# Mutating a nanobody against ribosomal protein uL29

The target is uL29, a protein of the bacterial large ribosomal subunit.

Target sequence: MKASEARNKTVDELREELLNLRREQFNLRMQQGTGQLAKPAQVKVARRAIARIKTVLNEMAKAGNKA

Starting nanobody: QVQLVESGGGLVQAGGSLRLSCAASGRISDDYSIGWFRQAQGKEREFVATIHLGLGRKYYTNSVKGRFTISRDDATNTVYLQMNSLKPEDTAIYYCAASELPFTSGTRRPNEYDYWGQGTQVTVSS

The predicted pose of the binder on its target:
């Protein structure tokens, strides 16, 4: 697999990860709303996780453009 | 500053089981993911499994799904990799790694992890 193809695959995996985290955030908010969430702090953890993925995607786009 | 120490490696017959441990110390938090990677001789380091400490989400590479289980002990900041139904192709040095990135799913790249252990050898004989 060429280096450029490996990099593109990693970006696609991060985008999939972002979708999975948004789904997880939704699930946590539903659990919180129904009183089923044992650790309410997880809602904040999910929010920070989503923000970090977006930051990495932006950094990878910039690194690719510098090439 | 996060330090990681792997243990539990060894020699095992095909079909057998091993449990690897990754003891994490230093300034680790709920925002970290801890993952396992492995490197067979002559190959690049490859992703095996990861767990997000705060969210508890777990992901596995396809070749180990159903055979390996990643877990953690809430009390001790220790992450485990239970490896069942071991095959000779599982032979590798296993590394644990930590990242503030909340990763999961698919093939992950080593450059996404900031802290690494020294590795523990797993050898599966036929």
């Amino acid at each position: 697999m060429k280096a450029s193809e490996a990099r593109n695959k990693t970006v696609d995996e991060l985008r999939e990860e972002l979708l999975n985290l948004r789904r997880e955030q939704f699930n946590l908010r539903m659990q919180q709303g129904t009183g089923q969430l044992a650790k309410p702090a997880q809602v904040k953890v999910a929010r920070r996780a989503i923000a970090r993925i977006k930051t990495v995607l932006n950094e990878m786009a910039k690194a690719g453009n510098k090439a | 500053q996060v330090q990681l120490v792997e243990s539990g490696g060894g020699l095992v017959q095909a079909g057998g089981s091993l449990r690897l441990s990754c003891a994490a110390s230093g300034r680790i938090s709920d925002d970290y993911s801890i993952g396992w990677f492995r490197q067979a001789q002559g190959k690049e380091r490859e992703f095996v499994a990861t767990i997000h400490l705060g969210l508890g989400r777990k992901y596995y590479t396809n070749s180990v799904k159903g055979r390996f289980t990643i877990s953690r002990d809430d009390a001790t900041n220790t992450v485990y990799l239970q490896m069942n139904s071991l095959k000779p192709e599982d032979t590798a040095i296993y590394y644990c790694a930590a990242s503030e990135l909340p990763f999961t799913s698919g093939t992950r790249r080593p450059n996404e992890y900031d802290y690494w252990g020294q590795g523990t050898q797993v050898t599966v004989s036929s």

Residues are numbered sequentially along each chain, not by an antibody scheme. All structures and binding changes here come from a computer model, not from measurement.

The starting design rests against the target's helices. In CDR1, D31 forms a salt bridge with target R48. In CDR2, the G54 backbone hydrogen-bonds to target Q42, and L55 lies against target V45 and A46. In CDR3, P102 packs against target A49 and I53, and F103 against target L14, E17 and I53, while T104 and S105 hydrogen-bond to that glutamate. Each nanobody mutant is built from, and compared with, the best design so far.

## 1. What does D30→P + R109→M do?

Predicted affinity is essentially unchanged. In CDR1, P30 rests on target V45, which the aspartate only grazed. In CDR3, M109 brushes target N8, where the arginine had no lasting contact. These small additions apparently count for little, and neither mutation is kept.

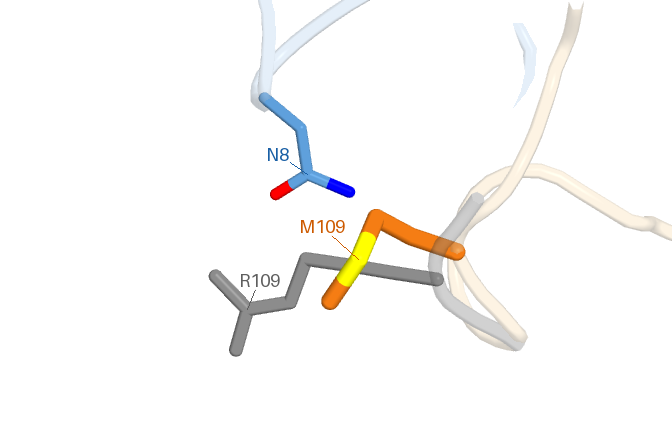
R109→M near target N8, with the old binder overlaid on the new pose; the old side chain is gray, the new one orange and target residues blue. In every panel, a dashed line is a polar contact in that particular model; the description keeps to bonds found in a majority of the models.

## 2. How does F103→L + T104→I fare?

Predicted affinity rises. I104 keeps the backbone hydrogen bond to target E17 and adds packing against target N20 and L21, plausibly because isoleucine offers more nonpolar surface than threonine. L103 gives up the phenylalanine's packing and only grazes E17. The pose shifts, and binder S105 gains a hydrogen bond to target N20. Both mutations are carried forward.

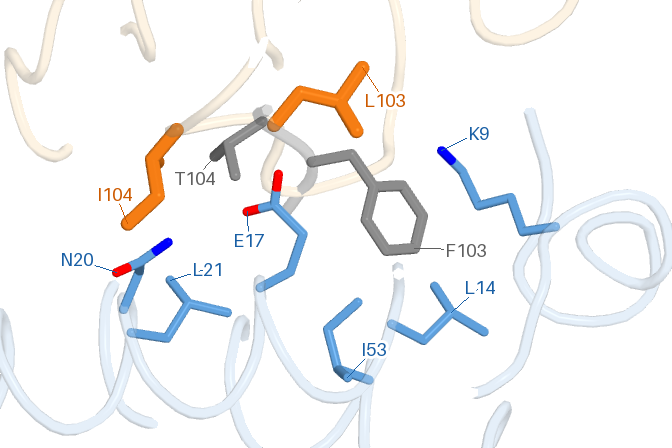
T104→I and F103→L with target K9, L14, E17, N20, L21 and I53.

## 3. What happens with R57→K + S99→V?

Computed binding goes down. In CDR2, K57 keeps the arginine's salt bridge to target E24 but not its packing, while V99 in CDR3 loses a faint touch on target M1. Binder L55 also leaves target A46, and binder P102 leaves target L21 and I53. This thinner nonpolar contact may explain the drop, and the mutant is set aside.

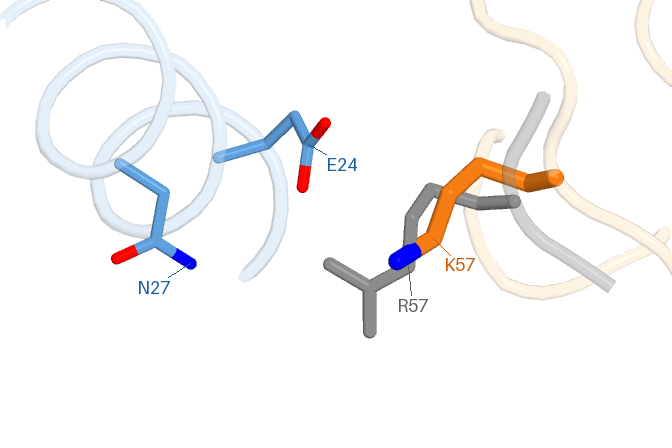
R57→K beside target E24 and N27.

## 4. Where does L55→I + P102→I lead?

Predicted affinity falls sharply, and the model cannot place the binder reliably. L55 had lain against target E24, V45 and A46, and P102 against target L21, A49 and I53. Isoleucine is nonpolar too, so shape may be the issue: it branches close to the backbone and lacks proline's ring constraint.

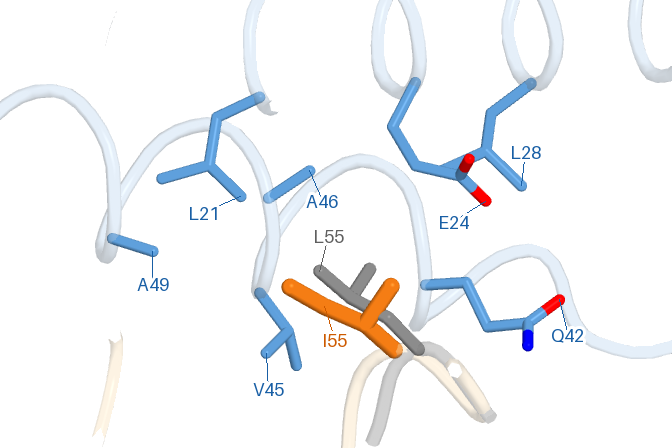
L55→I with target L21, E24, L28, Q42, V45, A46 and A49.

## 5. What about G54→N + R57→K?

This mutant comes out far behind in the prediction, with no trustworthy pose. Binder G54 had hydrogen-bonded to target Q42 through its backbone, and binder R57 had paired with target E24. Mutant 3 still docks with K57, so suspicion falls on position 54, where a side chain may not fit.

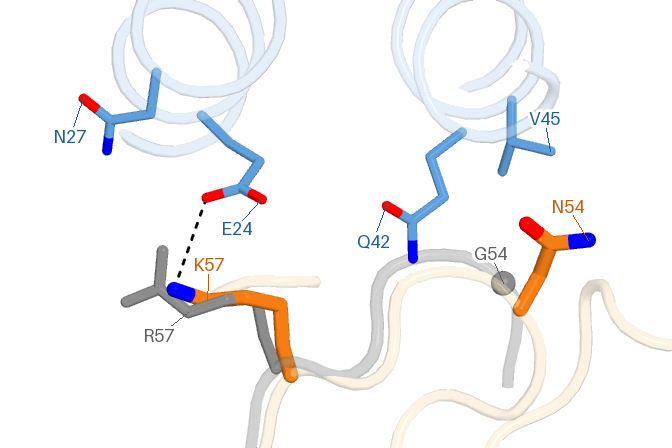
G54→N and R57→K with target E24, N27, Q42 and V45.

## 6. How does R57→K + D114→Q compare?

Predicted affinity is higher. K57 again retains the salt bridge to target E24. In CDR3, Q114 still packs against target M1, losing the aspartate's hydrogen bond there but also removing a negative charge near target E5. Relief of that repulsion may help, though neither mutation is tested alone. This becomes the best design so far.

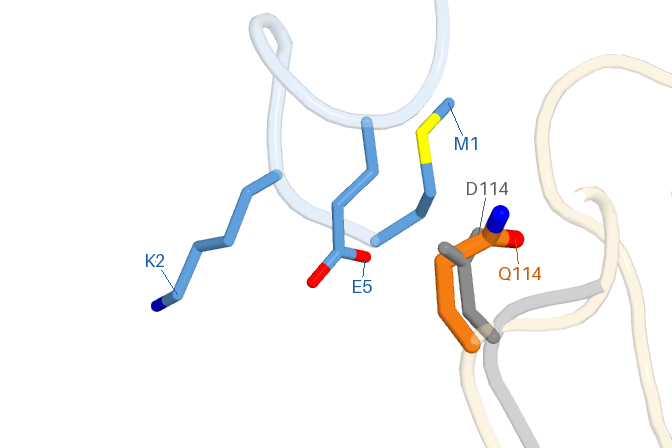
D114→Q beside target M1, K2 and E5.

## 7. What comes of I104→K + E112→P?

Computed binding goes down steeply, and the pose shifts. K104 reaches target E16 for a salt bridge but abandons the backbone bond to target E17 and the packing on target N20, L21 and E24. In CDR3, P112 loses the glutamate's salt bridge and packing with target K9. The new ion pair seems a poor trade for a close-fitting nonpolar contact.

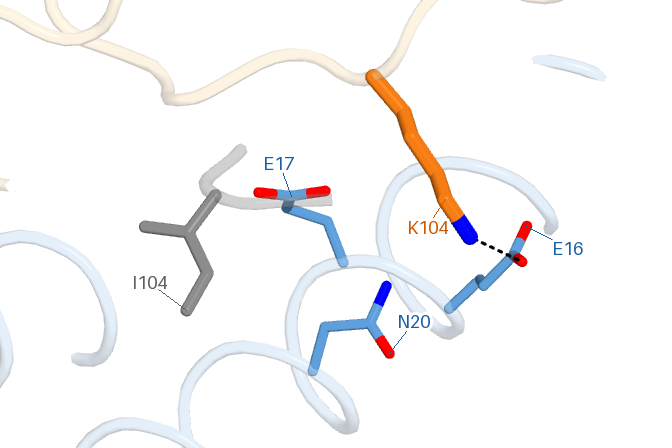
I104→K with target E16, E17 and N20, the old binder overlaid on the new pose.

## 8. What does G56→E + N111→S + E112→F change?

The mutant comes out ahead in the prediction. In CDR2, E56 forms a salt bridge with target K39, where glycine made no stable contact. F112 trades the bridge to target K9 for packing across target T10, E13 and L14, a helix surface that may suit a broad ring. S111 loses a slight touch on target N8.

The pose shifts too: binder E100 pairs with target R52, and binder P102 regains target L21 and A49. No single mutation can be credited, and all three are carried forward.

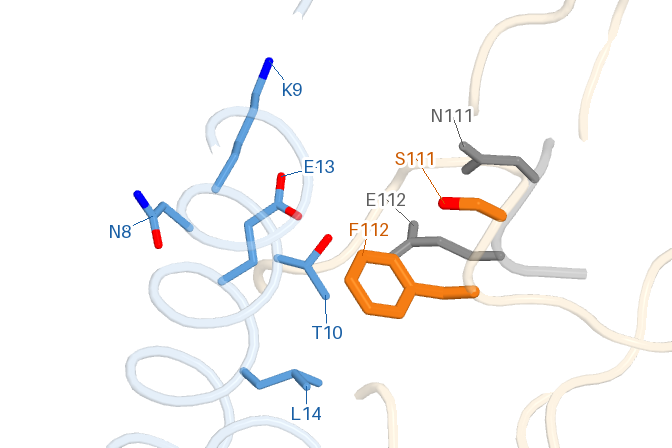
E112→F and N111→S with target N8, K9, T10, E13 and L14.

## 9. How does G54→E + P102→R turn out?

Predicted affinity is much lower, and no dependable pose emerges. The mutations put charges at the binder's backbone contact with target Q42 and on the nonpolar patch of target L21, A49 and I53. Crowding or the cost of burying charge could be responsible.

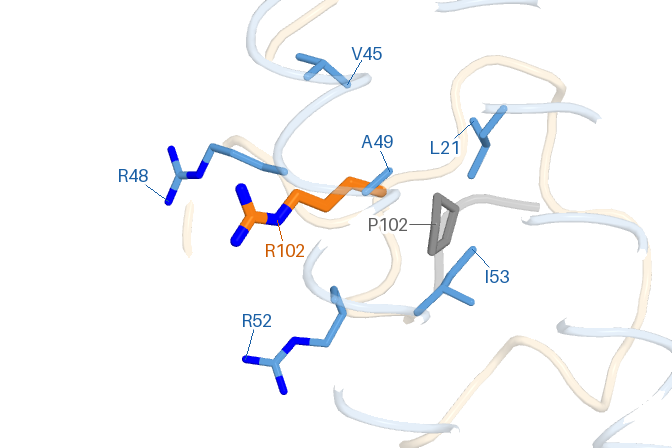
P102→R among target L21, V45, R48, A49, R52 and I53.

## 10. What is the effect of P102→M + L103→R?

Computed binding goes far down, leaving the pose uncertain. Binder L103 had only skimmed target E17, whereas P102 was seated on target L21, A49 and I53. Flexible methionine may be unable to hold the loop as proline does, though the arginine could also contribute.

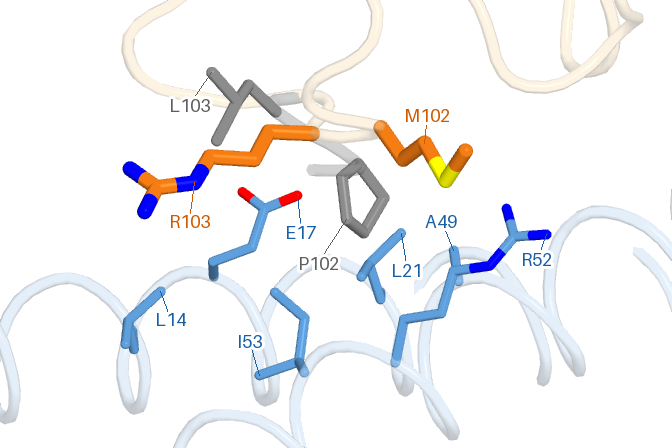
P102→M and L103→R with target L14, E17, L21, A49, R52 and I53.

## 11. What follows from P102→D + I104→V + F112→L?

Predicted affinity falls a long way. D102 leaves the proline's nonpolar patch and merely brushes target E17. L112 only skims target T10, E13 and L14, and binder E100 loses its bridge to target R52. V104 preserves the isoleucine's contacts, so the other two mutations are likelier causes.

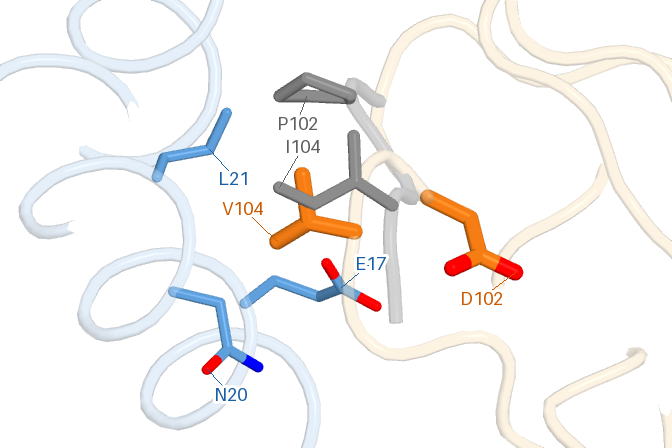
P102→D and I104→V with target E17, N20 and L21, the old binder overlaid on the new pose.

## 12. How does I104→L + S105→Y perform?

Predicted affinity is lower. Both residues keep their backbone bonds to target E17, but L104 no longer packs on target N20. Y105 does, yet loses the serine's side-chain hydrogen bonds to E17 and N20. Tyrosine's hydroxyl probably sits too far out to replace them.

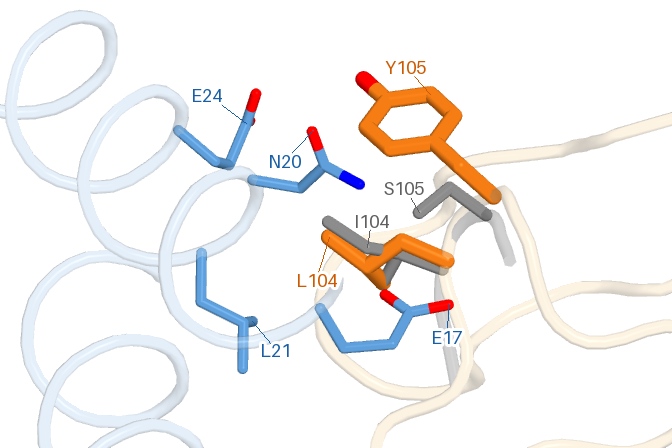
I104→L and S105→Y with target E17, N20, L21 and E24.

## 13. What results from P102→L + G106→D?

The pair comes out far behind in the prediction. Although nonpolar, L102 loses target L21, A49 and I53 and only grazes target E17. D106 loses the glycine's backbone bond to E17, and binder S105 loses its side-chain hydrogen bonds. The CDR3 loop appears to have lost its fit.

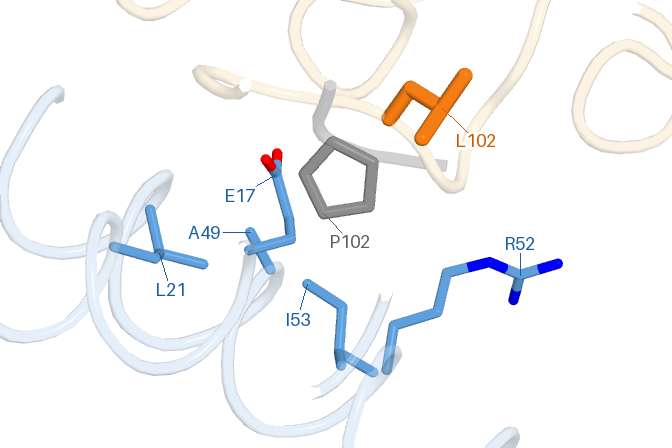
P102→L with target E17, L21, A49, R52 and I53.

## 14. And L55→G + G106→S?

Predicted affinity falls steeply, without a credible pose. Glycine at binder position 55 removes the side chain that covered target V45 and A46. Serine at binder position 106 may disturb the backbone geometry that reaches target E17. The two effects cannot be separated.

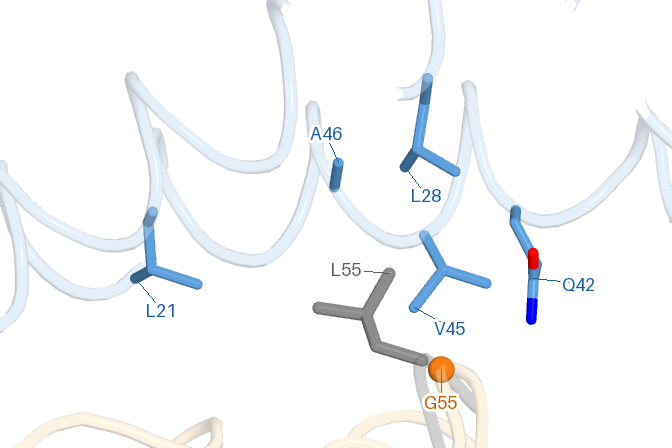
L55→G with target L21, L28, Q42, V45 and A46, overlaid on the earlier design's pose.

## 15. What does D31→T + G54→A + E100→Q bring?

Computed binding goes down greatly, and the binder has no reliable placement. T31 and Q100 lack the charges that paired with target R48 and R52, while A54 adds a methyl group at the backbone contact with target Q42. Any of these could matter.

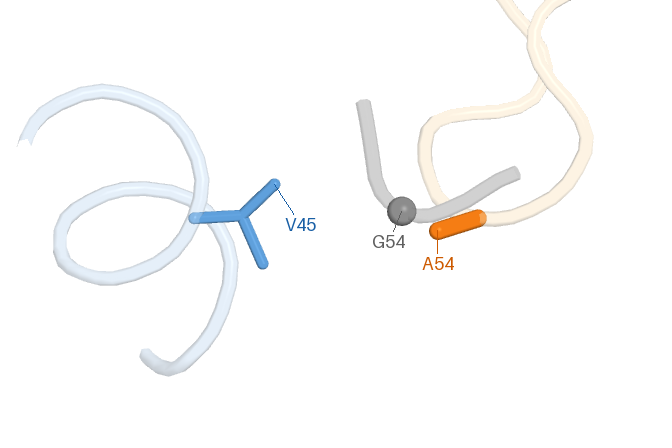
G54→A beside target V45.

## 16. Where does G54→R + G106→S land?

It lands far behind in the prediction, with no convincing pose. Both binder glycines had made backbone hydrogen bonds, G54 to target Q42 and G106 to target E17. These close approaches may need glycine's small size or unusual backbone angles.

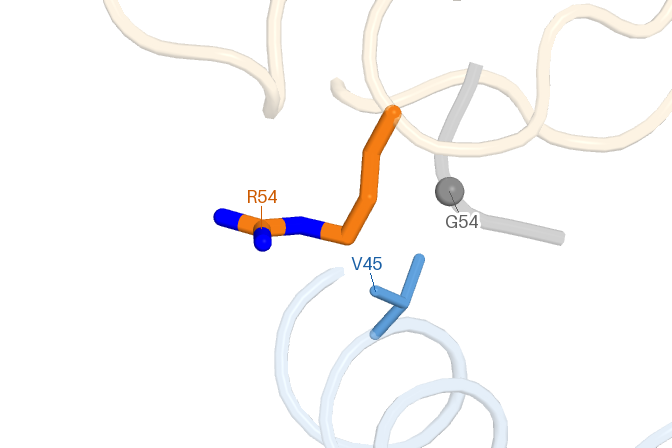
G54→R beside target V45.

## What does this target want from a binder?

The best design overall is mutant 8, carrying G56→E, R57→K, F103→L, T104→I, N111→S, E112→F and D114→Q. Its predicted affinity is far higher than the starting design's, with moderate confidence in the modelled interface.

Final sequence: QVQLVESGGGLVQAGGSLRLSCAASGRISDDYSIGWFRQAQGKEREFVATIHLGLEKKYYTNSVKGRFTISRDDATNTVYLQMNSLKPEDTAIYYCAASELPLISGTRRPSFYQYWGQGTQVTVSS

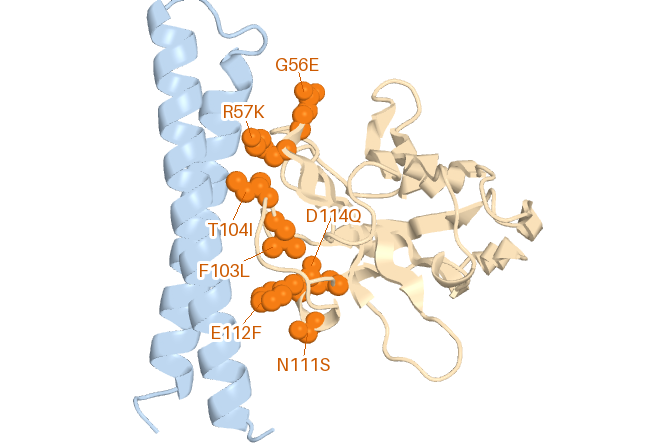
The final complex, with the target pale blue, the binder pale orange and side chains that differ from the start as orange spheres.

The predictions favor well-fitted nonpolar side chains on the target's helices: binder L55 on V45 and A46, binder P102 on L21, A49 and I53, binder I104 on N20 and L21, and binder F112 on T10, E13 and L14. They also favor hydrogen bonding to target E17 from binder residues 104 to 107, with small, polar S105 reaching target N20 as well.

Around this core, the favored design matches charges. Binder D31, E56 and E100 meet target R48, K39 and R52, while binder K57 and R109 meet target E24 and E13. Binder position 114, earlier an aspartate near target E5, is neutral.

The predictions argue against replacing binder G54, L55, P102 or G106, putting a charge at 104, or placing a bulky residue at 105. Every mutant that changes the proline or either glycine does far worse in the model. Each carries other mutations too, so the repeated pattern is stronger evidence than any single result.